Editing a minibinder against a bacterial methyltransferase type 11 domain-containing protein

The target is a bacterial methyltransferase type 11 domain-containing protein: MMSVKLKLLPIEQYKGVNDLDPIKYYYWPIFGGMYRRRVELALEQCTGGEKVLEVGFGTGLAFPNLHDHYKEIHGLDLTADIEAVKSVFEPIGIPLFLKKGDVLNMPYEDNYFDTVLLISILEHLKPKKLEQAYTEVKRVLKPGGQMVYGTPVEKPFMVFMFRLLGHNIRDEHFSTEKEIATAAYQAFSNGKVIEMKSTPPIAGTVYTVGNFIK

Starting binder: MTKEEFIELLNKAVDKAEAASSEDDFEEIREMADSLLDAYDEVGSDDPELKFLAAFIKEALDQ

The two are predicted to dock like this:
Amino acid sequence: MMSVKLKLLPIEQYKGVNDLDPIKYYYWPIFGGMYRRRVELALEQCTGGEKVLEVGFGTGLAFPNLHDHYKEIHGLDLTADIEAVKSVFEPIGIPLFLKKGDVLNMPYEDNYFDTVLLISILEHLKPKKLEQAYTEVKRVLKPGGQMVYGTPVEKPFMVFMFRLLGHNIRDEHFSTEKEIATAAYQAFSNGKVIEMKSTPPIAGTVYTVGNFIK
Amino acid sequence: MTKEEFIELLNKAVDKAEAASSEDDFEEIREMADSLLDAYDEVGSDDPELKFLAAFIKEALDQ
């Protein structure tokens, strides 16, 4: 994709959909810019096609953008309220194929998706589980299909910023961006990792996006 | 306030945040951030990076 802007619906349309997804940050004047840019950078790597799978879709904030470039949007999430998410998007003409499930054992056939997208998910897996996750992602991808992931780099400045908001992000992450990338290079023969610098660049790299081809 | 002075004070708050484990620590971190912004507001700066950082921190504190 060329330069992408995240297509956010009015925040009220997401009320009660997913209490675990802190979507309010996407709408803040300054914090929101960084939060939106992380997703936009990942979406810019997506090449379009027939079928996309988003693993860990949460509230579904990426679905309007995916709708522009894929004919079928599939989603897999451990905890999301599938009917609540559908109730936001189907009335506005975005049909969804959502399932509850685990990236470690996905309920899809081999060679099914053009793209698998994982935004801020892989860091929640222990390093030992990354190979299993990538085996499943690779299995469900068509030959020549792509895995796109986004994952935070836990810089001290960002830890501080989230502490001001009452969060402890280091307690929730089990794999570093380097471990995630290393395992991806081992599982896929072709790919690259893109760094997102903070704006301004005082914190350096705060997010990375991987784009790997089956 | 010079960029170096701002960053030095910010790094102290960042270091405290890395070590934080209690509600008292969280309150101290917020107080350090408030004090940094008060010092910044007294002098200001034309540096775009400092303006952005001050606004970024203020946005988080105002929640």

All structures and effects on binding here are a model's predictions, not measurements.

Problem 1. The starting binder is the first template, the design to beat. Its F56, in helix 3, sits among target I30, F31, F157 and M161. What does F56Y do?

Solution. The calculation strongly disfavors it. No reliable pose emerges, so contacts cannot explain why; burying a hydroxyl may be costly in this setting.

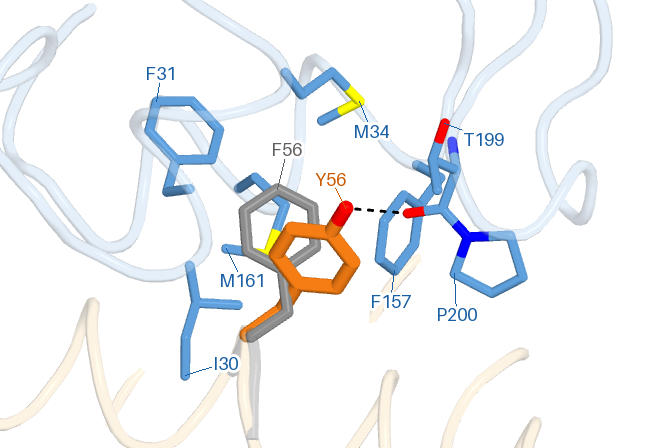
F56Y near target I30, F31, F157 and M161, with the old side chain gray, the new one orange and target residues blue. Throughout, dashed lines are the polar contacts of just the one model drawn; only those that persist from model to model count as bonds in the text.

Problem 2. Binder E18 touches target P156 and forms a salt bridge with R170, while binder R30 hydrogen-bonds to the target's L164 backbone. Binder E49 and F52 meet target P200, with F52 also reaching target I30 and T199. How does E18S/R30Y/E49D/F52E fare?

Solution. It comes out far behind in the prediction. S18 trades the salt bridge for a backbone hydrogen bond, Y30 and D49 only graze the target, and E52 retains just target P200. Replacing an interface ring with a charge may contribute.

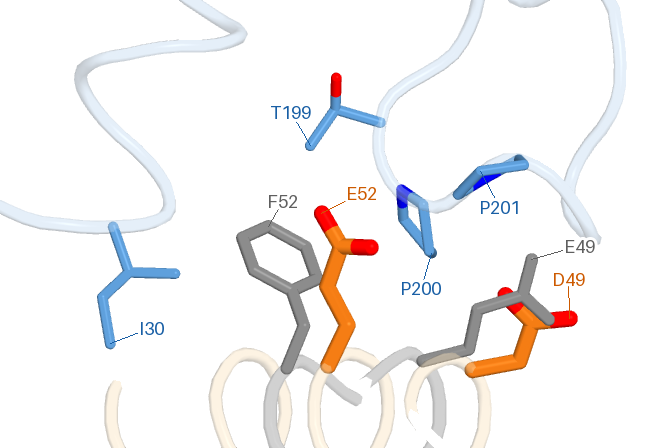
F52E/E49D with target I30, T199, P200 and P201.

Problem 3. In helix 3, binder L53 rests against target F157 and I202. What follows from L53Y?

Solution. The edit is expected to reduce affinity. Y53 keeps both partners, but binder L10, V14 and F52 lose target F160, F157 and I30, respectively. The ring perhaps displaces its neighbors in this template.

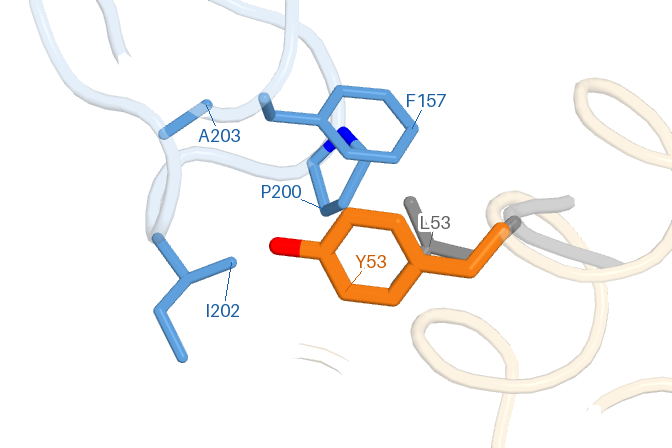
L53Y with target F157 and I202.

Problem 4. Binder V14, in helix 1, touches target P156, F157 and F160. How does V14M compare?

Solution. It comes out ahead in the prediction and becomes the template. M14 keeps the same partners, while binder L10, A20 and E49 gain packing against target I202, R163 and P201, respectively. The longer, flexible side chain probably fills this nonpolar patch better.

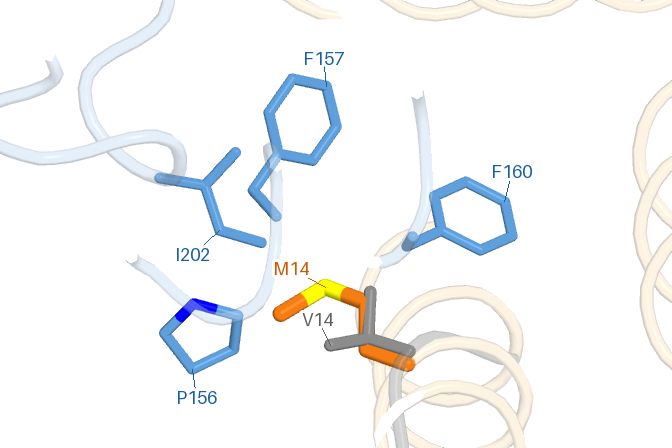
V14M with target P156, F157 and F160.

Problem 5. With M14 in place, binder L53 contacts target F157, P200 and I202. What does L53Y do here?

Solution. The calculation again disfavors it. Y53 holds only target F157, and binder A33, E49 and L61 also lose contacts. M14 alone apparently does not accommodate the ring.

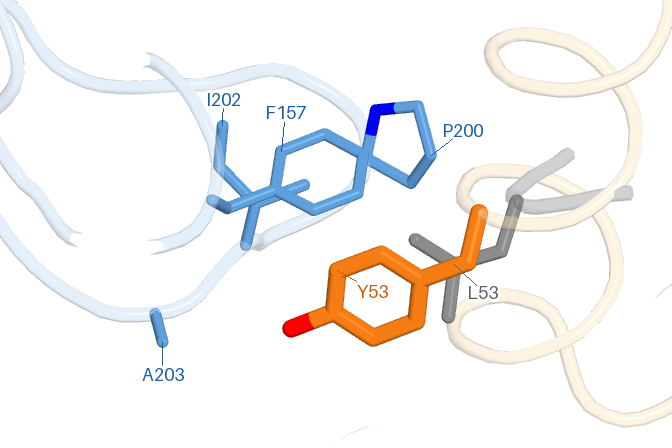
L53Y with target F157, P200 and I202.

Problem 6. Binder N11 brushes target I202, F26 meets target R163, E49 meets target P201, and the terminal Q63 lies against target W28 and L165. What about N11F/F26W/E49N/Q63M?

Solution. This step is expected to reduce affinity sharply. The binder cannot be placed with confidence, leaving the cause open, though added aromatic bulk in helices 1 and 2 is a candidate.

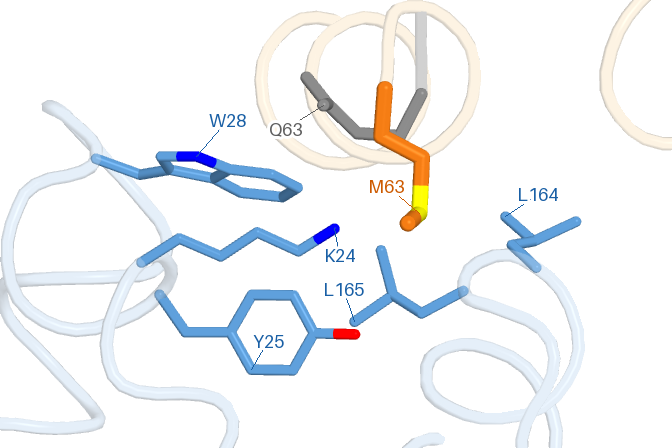
Q63M with target W28, L164 and L165.

Problem 7. Binder A20, in a loop, touches target R163, while E28 has no stable partner. Binder E49 and L53 line the target's P200 to I202 loop, and L53 also meets target F157. How does A20I/E28D/E49R/L53V fare?

Solution. It falls far behind in the prediction. I20, R49 and V53 all reach the target, but binder L10 loses target F157, F160 and I202. Looser packing of helix 1 may outweigh the local gains.

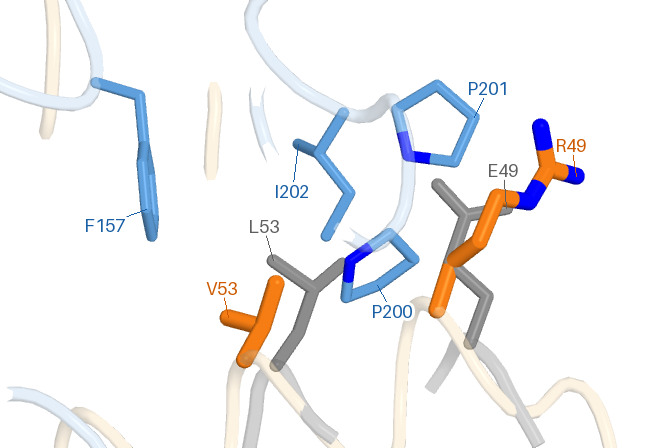
L53V/E49R with target F157, P200, P201 and I202.

Problem 8. Binder A17, in helix 1, lies against target F160 and makes a backbone hydrogen bond to R163. Binder E49 touches target P201, and L53 touches target F157, P200 and I202. What does A17E/E49F/L53N do?

Solution. It is heavily disfavored by the calculation, with no dependable pose. Plausibly, the polar E17 and N53 are poor partners for the target's phenylalanines.

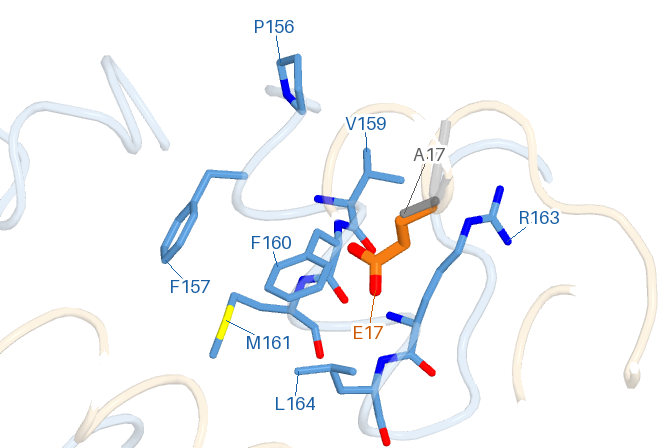
A17E, overlaid on the template's pose, with target V159, F160 and R163.

Problem 9. Binder I7 and A13 touch target I202 and F160, respectively. R30 bonds to the target's L164 backbone, and F52 covers target I30, T199 and P200. How does I7L/A13L/R30I/F52W compare?

Solution. The prediction puts it far behind and offers no trustworthy pose. Crowding from L13 or W52 is possible, and isoleucine cannot donate a side-chain hydrogen bond, but no edit can be singled out.

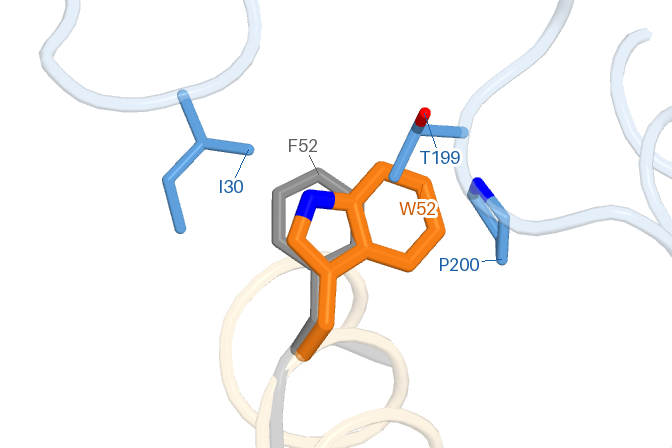
F52W, overlaid on the template's pose, with target I30, T199 and P200.

Problem 10. Near the end of helix 3, binder A60 touches target L164 and L165. What follows from A60M?

Solution. Affinity is expected to drop substantially. M60 adds target W28, F31 and M161, yet binder L10 loses target F157 and I202, and L61 loses target L164. In this template, filling one site seems to unseat others.

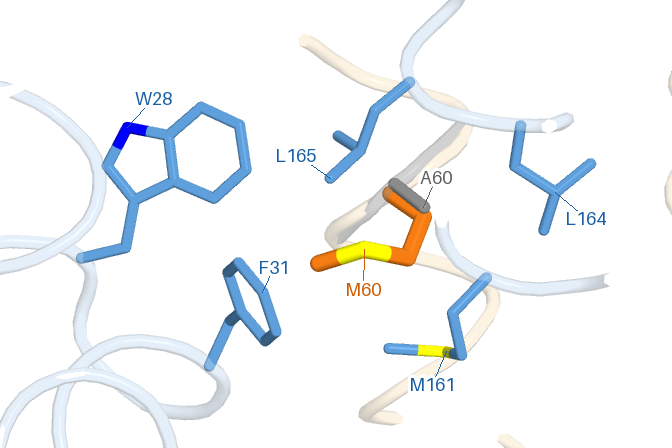
A60M with target W28, F31, M161, L164 and L165.

Problem 11. Binder E18 pairs with target R170. Along helix 3, L53 meets target F157, P200 and I202; F56 meets target I30, F31, F157, M161 and P200; and A60 meets target L164 and L165. What does E18V/L53Y/F56Y/A60M do?

Solution. The calculation favors it, and all four edits enter the template. V18 packs against target P156 and V159 and makes a backbone hydrogen bond to R170. Y53 keeps target F157 and I202, Y56 adds target M34 and a hydrogen bond to the T199 backbone, and M60 extends to target W28, F31 and M161. Each helix 3 edit lost on its own, so they may fit only together or depend on V18, which is never tested alone.

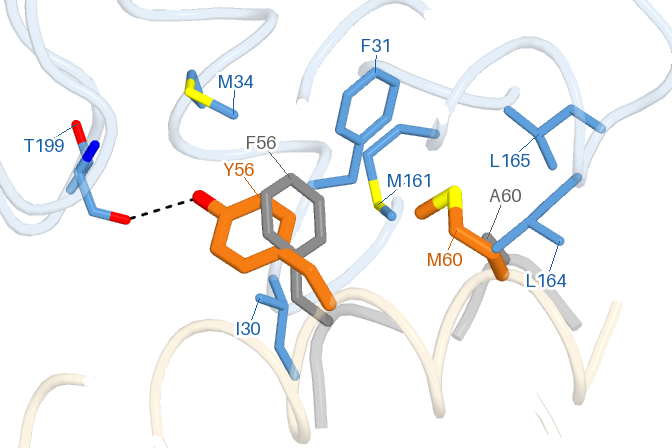
F56Y/A60M with target F31, M34, M161, L165 and T199.

Problem 12. Binder M14 contacts target P156, F157 and F160, I29 contacts target F160, and Q63 contacts target W28. How does M14F/I29T/Q63F fare?

Solution. It comes out behind in the prediction. The new residues keep those partners, and T29 adds target R163 and L164. However, binder L10 and A17 lose packing with target F160 and R163, respectively, suggesting that helix 1 sits less snugly.

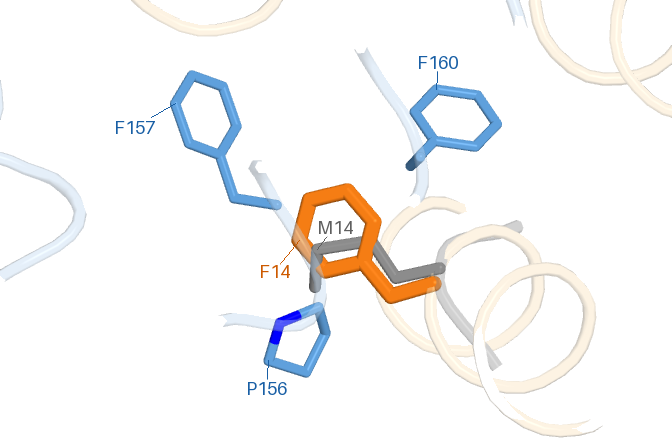
M14F with target P156, F157 and F160.

Problem 13. Binder I7, early in helix 1, now has no consistent target contact. What about I7L?

Solution. The edit is disfavored by the calculation. L7 skims target I202, which binder L10 and M14 also reach, but E49 loses it and F52 loses target F157 and S198. The gains along helix 1 may not repay the losses along helix 3.

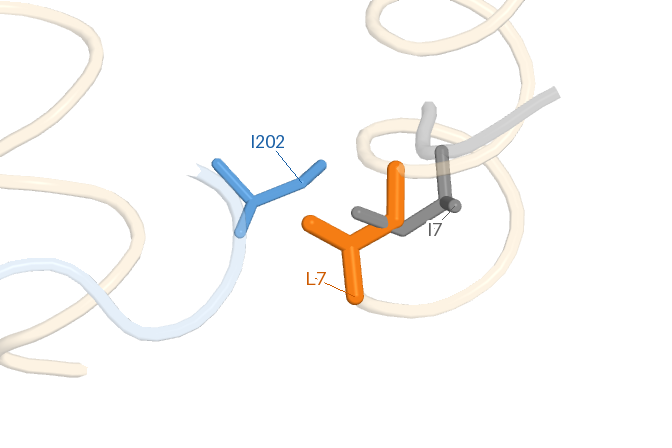
I7L with target I202.

Problem 14. The binder's loop residue A20 both packs against target R163 and makes a backbone hydrogen bond to it. What does A20L do?

Solution. It is expected to reduce affinity. The bond survives but the packing goes, and binder F52 shifts from target F157 and S198 toward I30. A small side chain probably suits this loop better.

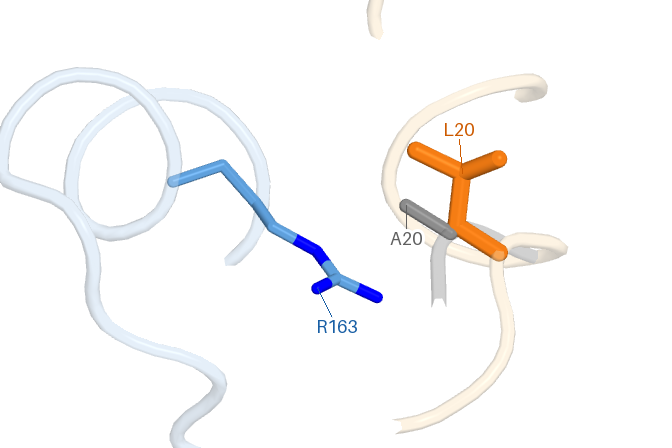
A20L with target R163.

Problem 15. Binder F52 nestles between target F157 and the S198 to A203 loop. Binder E59 lies along target W28 to I30 and hydrogen-bonds to the backbones of target I30 and F31, while Q63 touches target W28. How does F52W/E59I/Q63M compare?

Solution. The prediction places it far behind. W52 keeps only target P200 and I202, and I59 forfeits the hydrogen bonds, although M63 adds target L165. Either loss could be responsible.

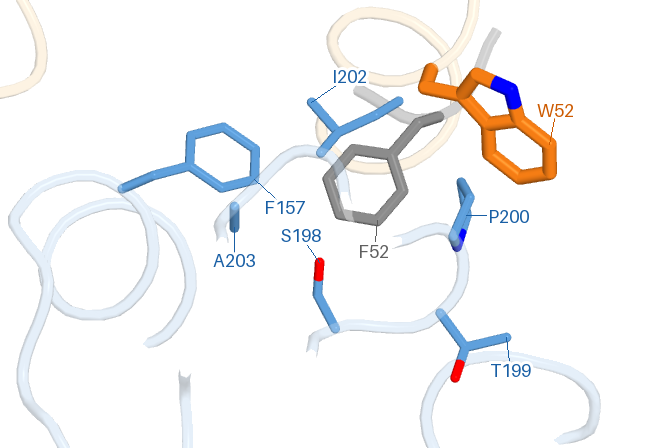
F52W with target F157, S198, T199, P200, I202 and A203.

Problem 16. Binder D15 and K16, in helix 1, make no lasting target contact, and F26, in helix 2, touches target R163. What follows from D15A/K16R/F26L?

Solution. This step is expected to enhance affinity and becomes the template. L26 still touches target R163, while A15 and R16 remain unengaged, so contacts do not explain the gain. Alanine's preference for helices or the reduced negative charge might help.

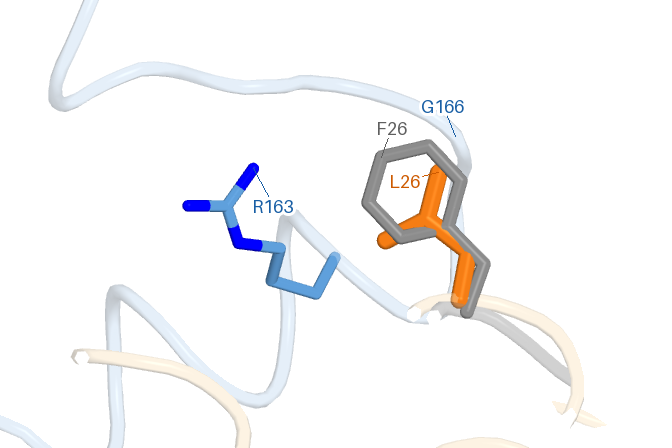
F26L with target R163 and G166.

Problem 17. Binder F52 and Y53 share target F157 and I202, with F52 spreading along the surrounding loop, and Q63 meets target W28. How does F52L/Y53L/Q63N fare?

Solution. It comes out behind in the prediction. L53 and N63 keep the old partners, but L52 reaches only target T199 and P200, and binder A33 and L36 lose target F160. Leucine may be too small to span the site at position 52.

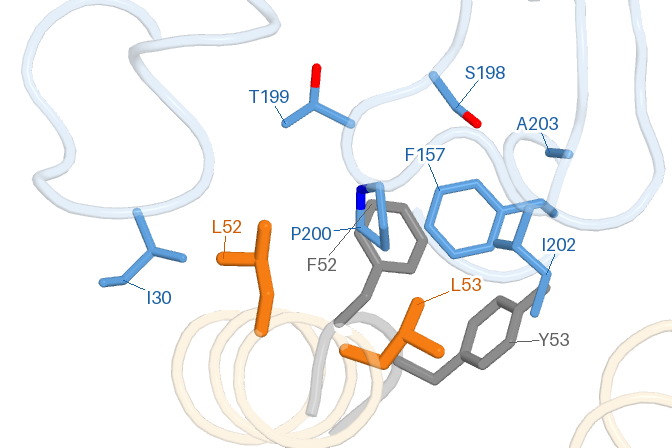
F52L/Y53L with target F157, T199, P200 and I202.

Problem 18. Binder V18 touches target P156, V159 and R170, I29 touches target F160 and R163, and E31 has no regular partner. Binder E59 bonds to the backbones of target I30 and F31. What does V18E/I29V/E31S/E59L do?

Solution. The calculation strongly disfavors it. E18 regains the salt bridge to target R170 but gives up valine's packing, V29 loses target R163, and L59 cannot make glutamate's hydrogen bonds. A new bond from binder Y56 to target Y35 apparently does not compensate.

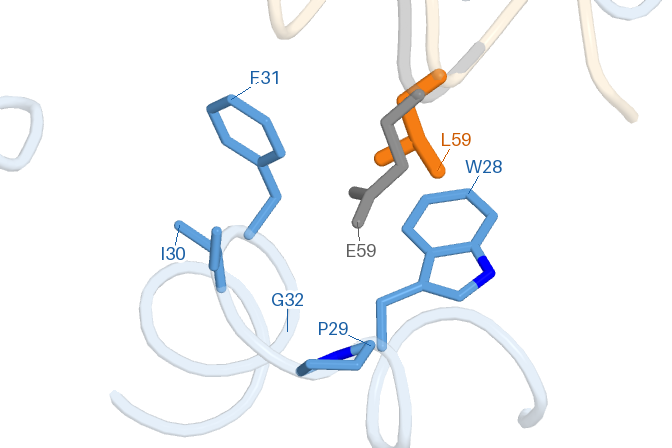
E59L with target W28, P29, I30 and F31.

The best design is the template from step 16, which carries V14M/D15A/K16R/E18V/F26L/L53Y/F56Y/A60M and comes out far ahead of the start in the prediction: MTKEEFIELLNKAMARAVAASSEDDLEEIREMADSLLDAYDEVGSDDPELKFYAAYIKEMLDQ

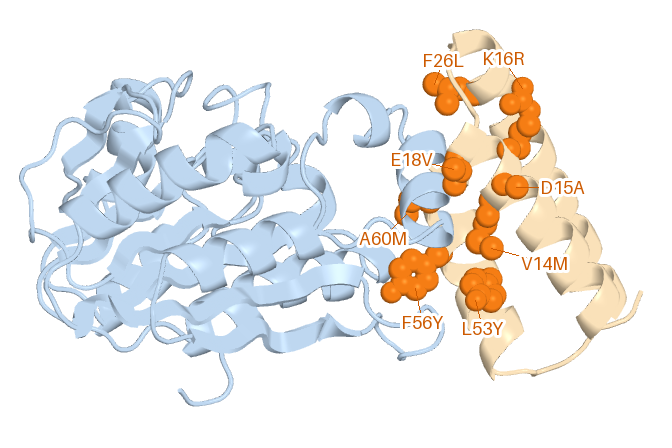
The final complex, with the target pale blue, the binder pale orange and side chains that differ from the start as orange spheres.

The predictions favor a binder that covers the target's nonpolar surface from P156 to L165. On helix 1, that means a flexible methionine at binder position 14, alongside small A13 and A17 against target F160 and a nonpolar V18. A small residue at binder position 20 suits target R163, and helix 2 adds packing around target F160, R163 and L164.

On helix 3, the favored arrangement has F52 against the target's S198 to A203 loop and E59 bonded to the backbones of target I30 and F31. Binder Y53, Y56 and M60 are favored as a set with V18, but not singly. The predictions argue against enlarging binder A20 and, less directly because the edits came in groups, against replacing F52, making position 59 nonpolar, or putting glutamate at 17 and asparagine at 53. Extra contact at one position is not enough if it loosens the rest of the modelled interface.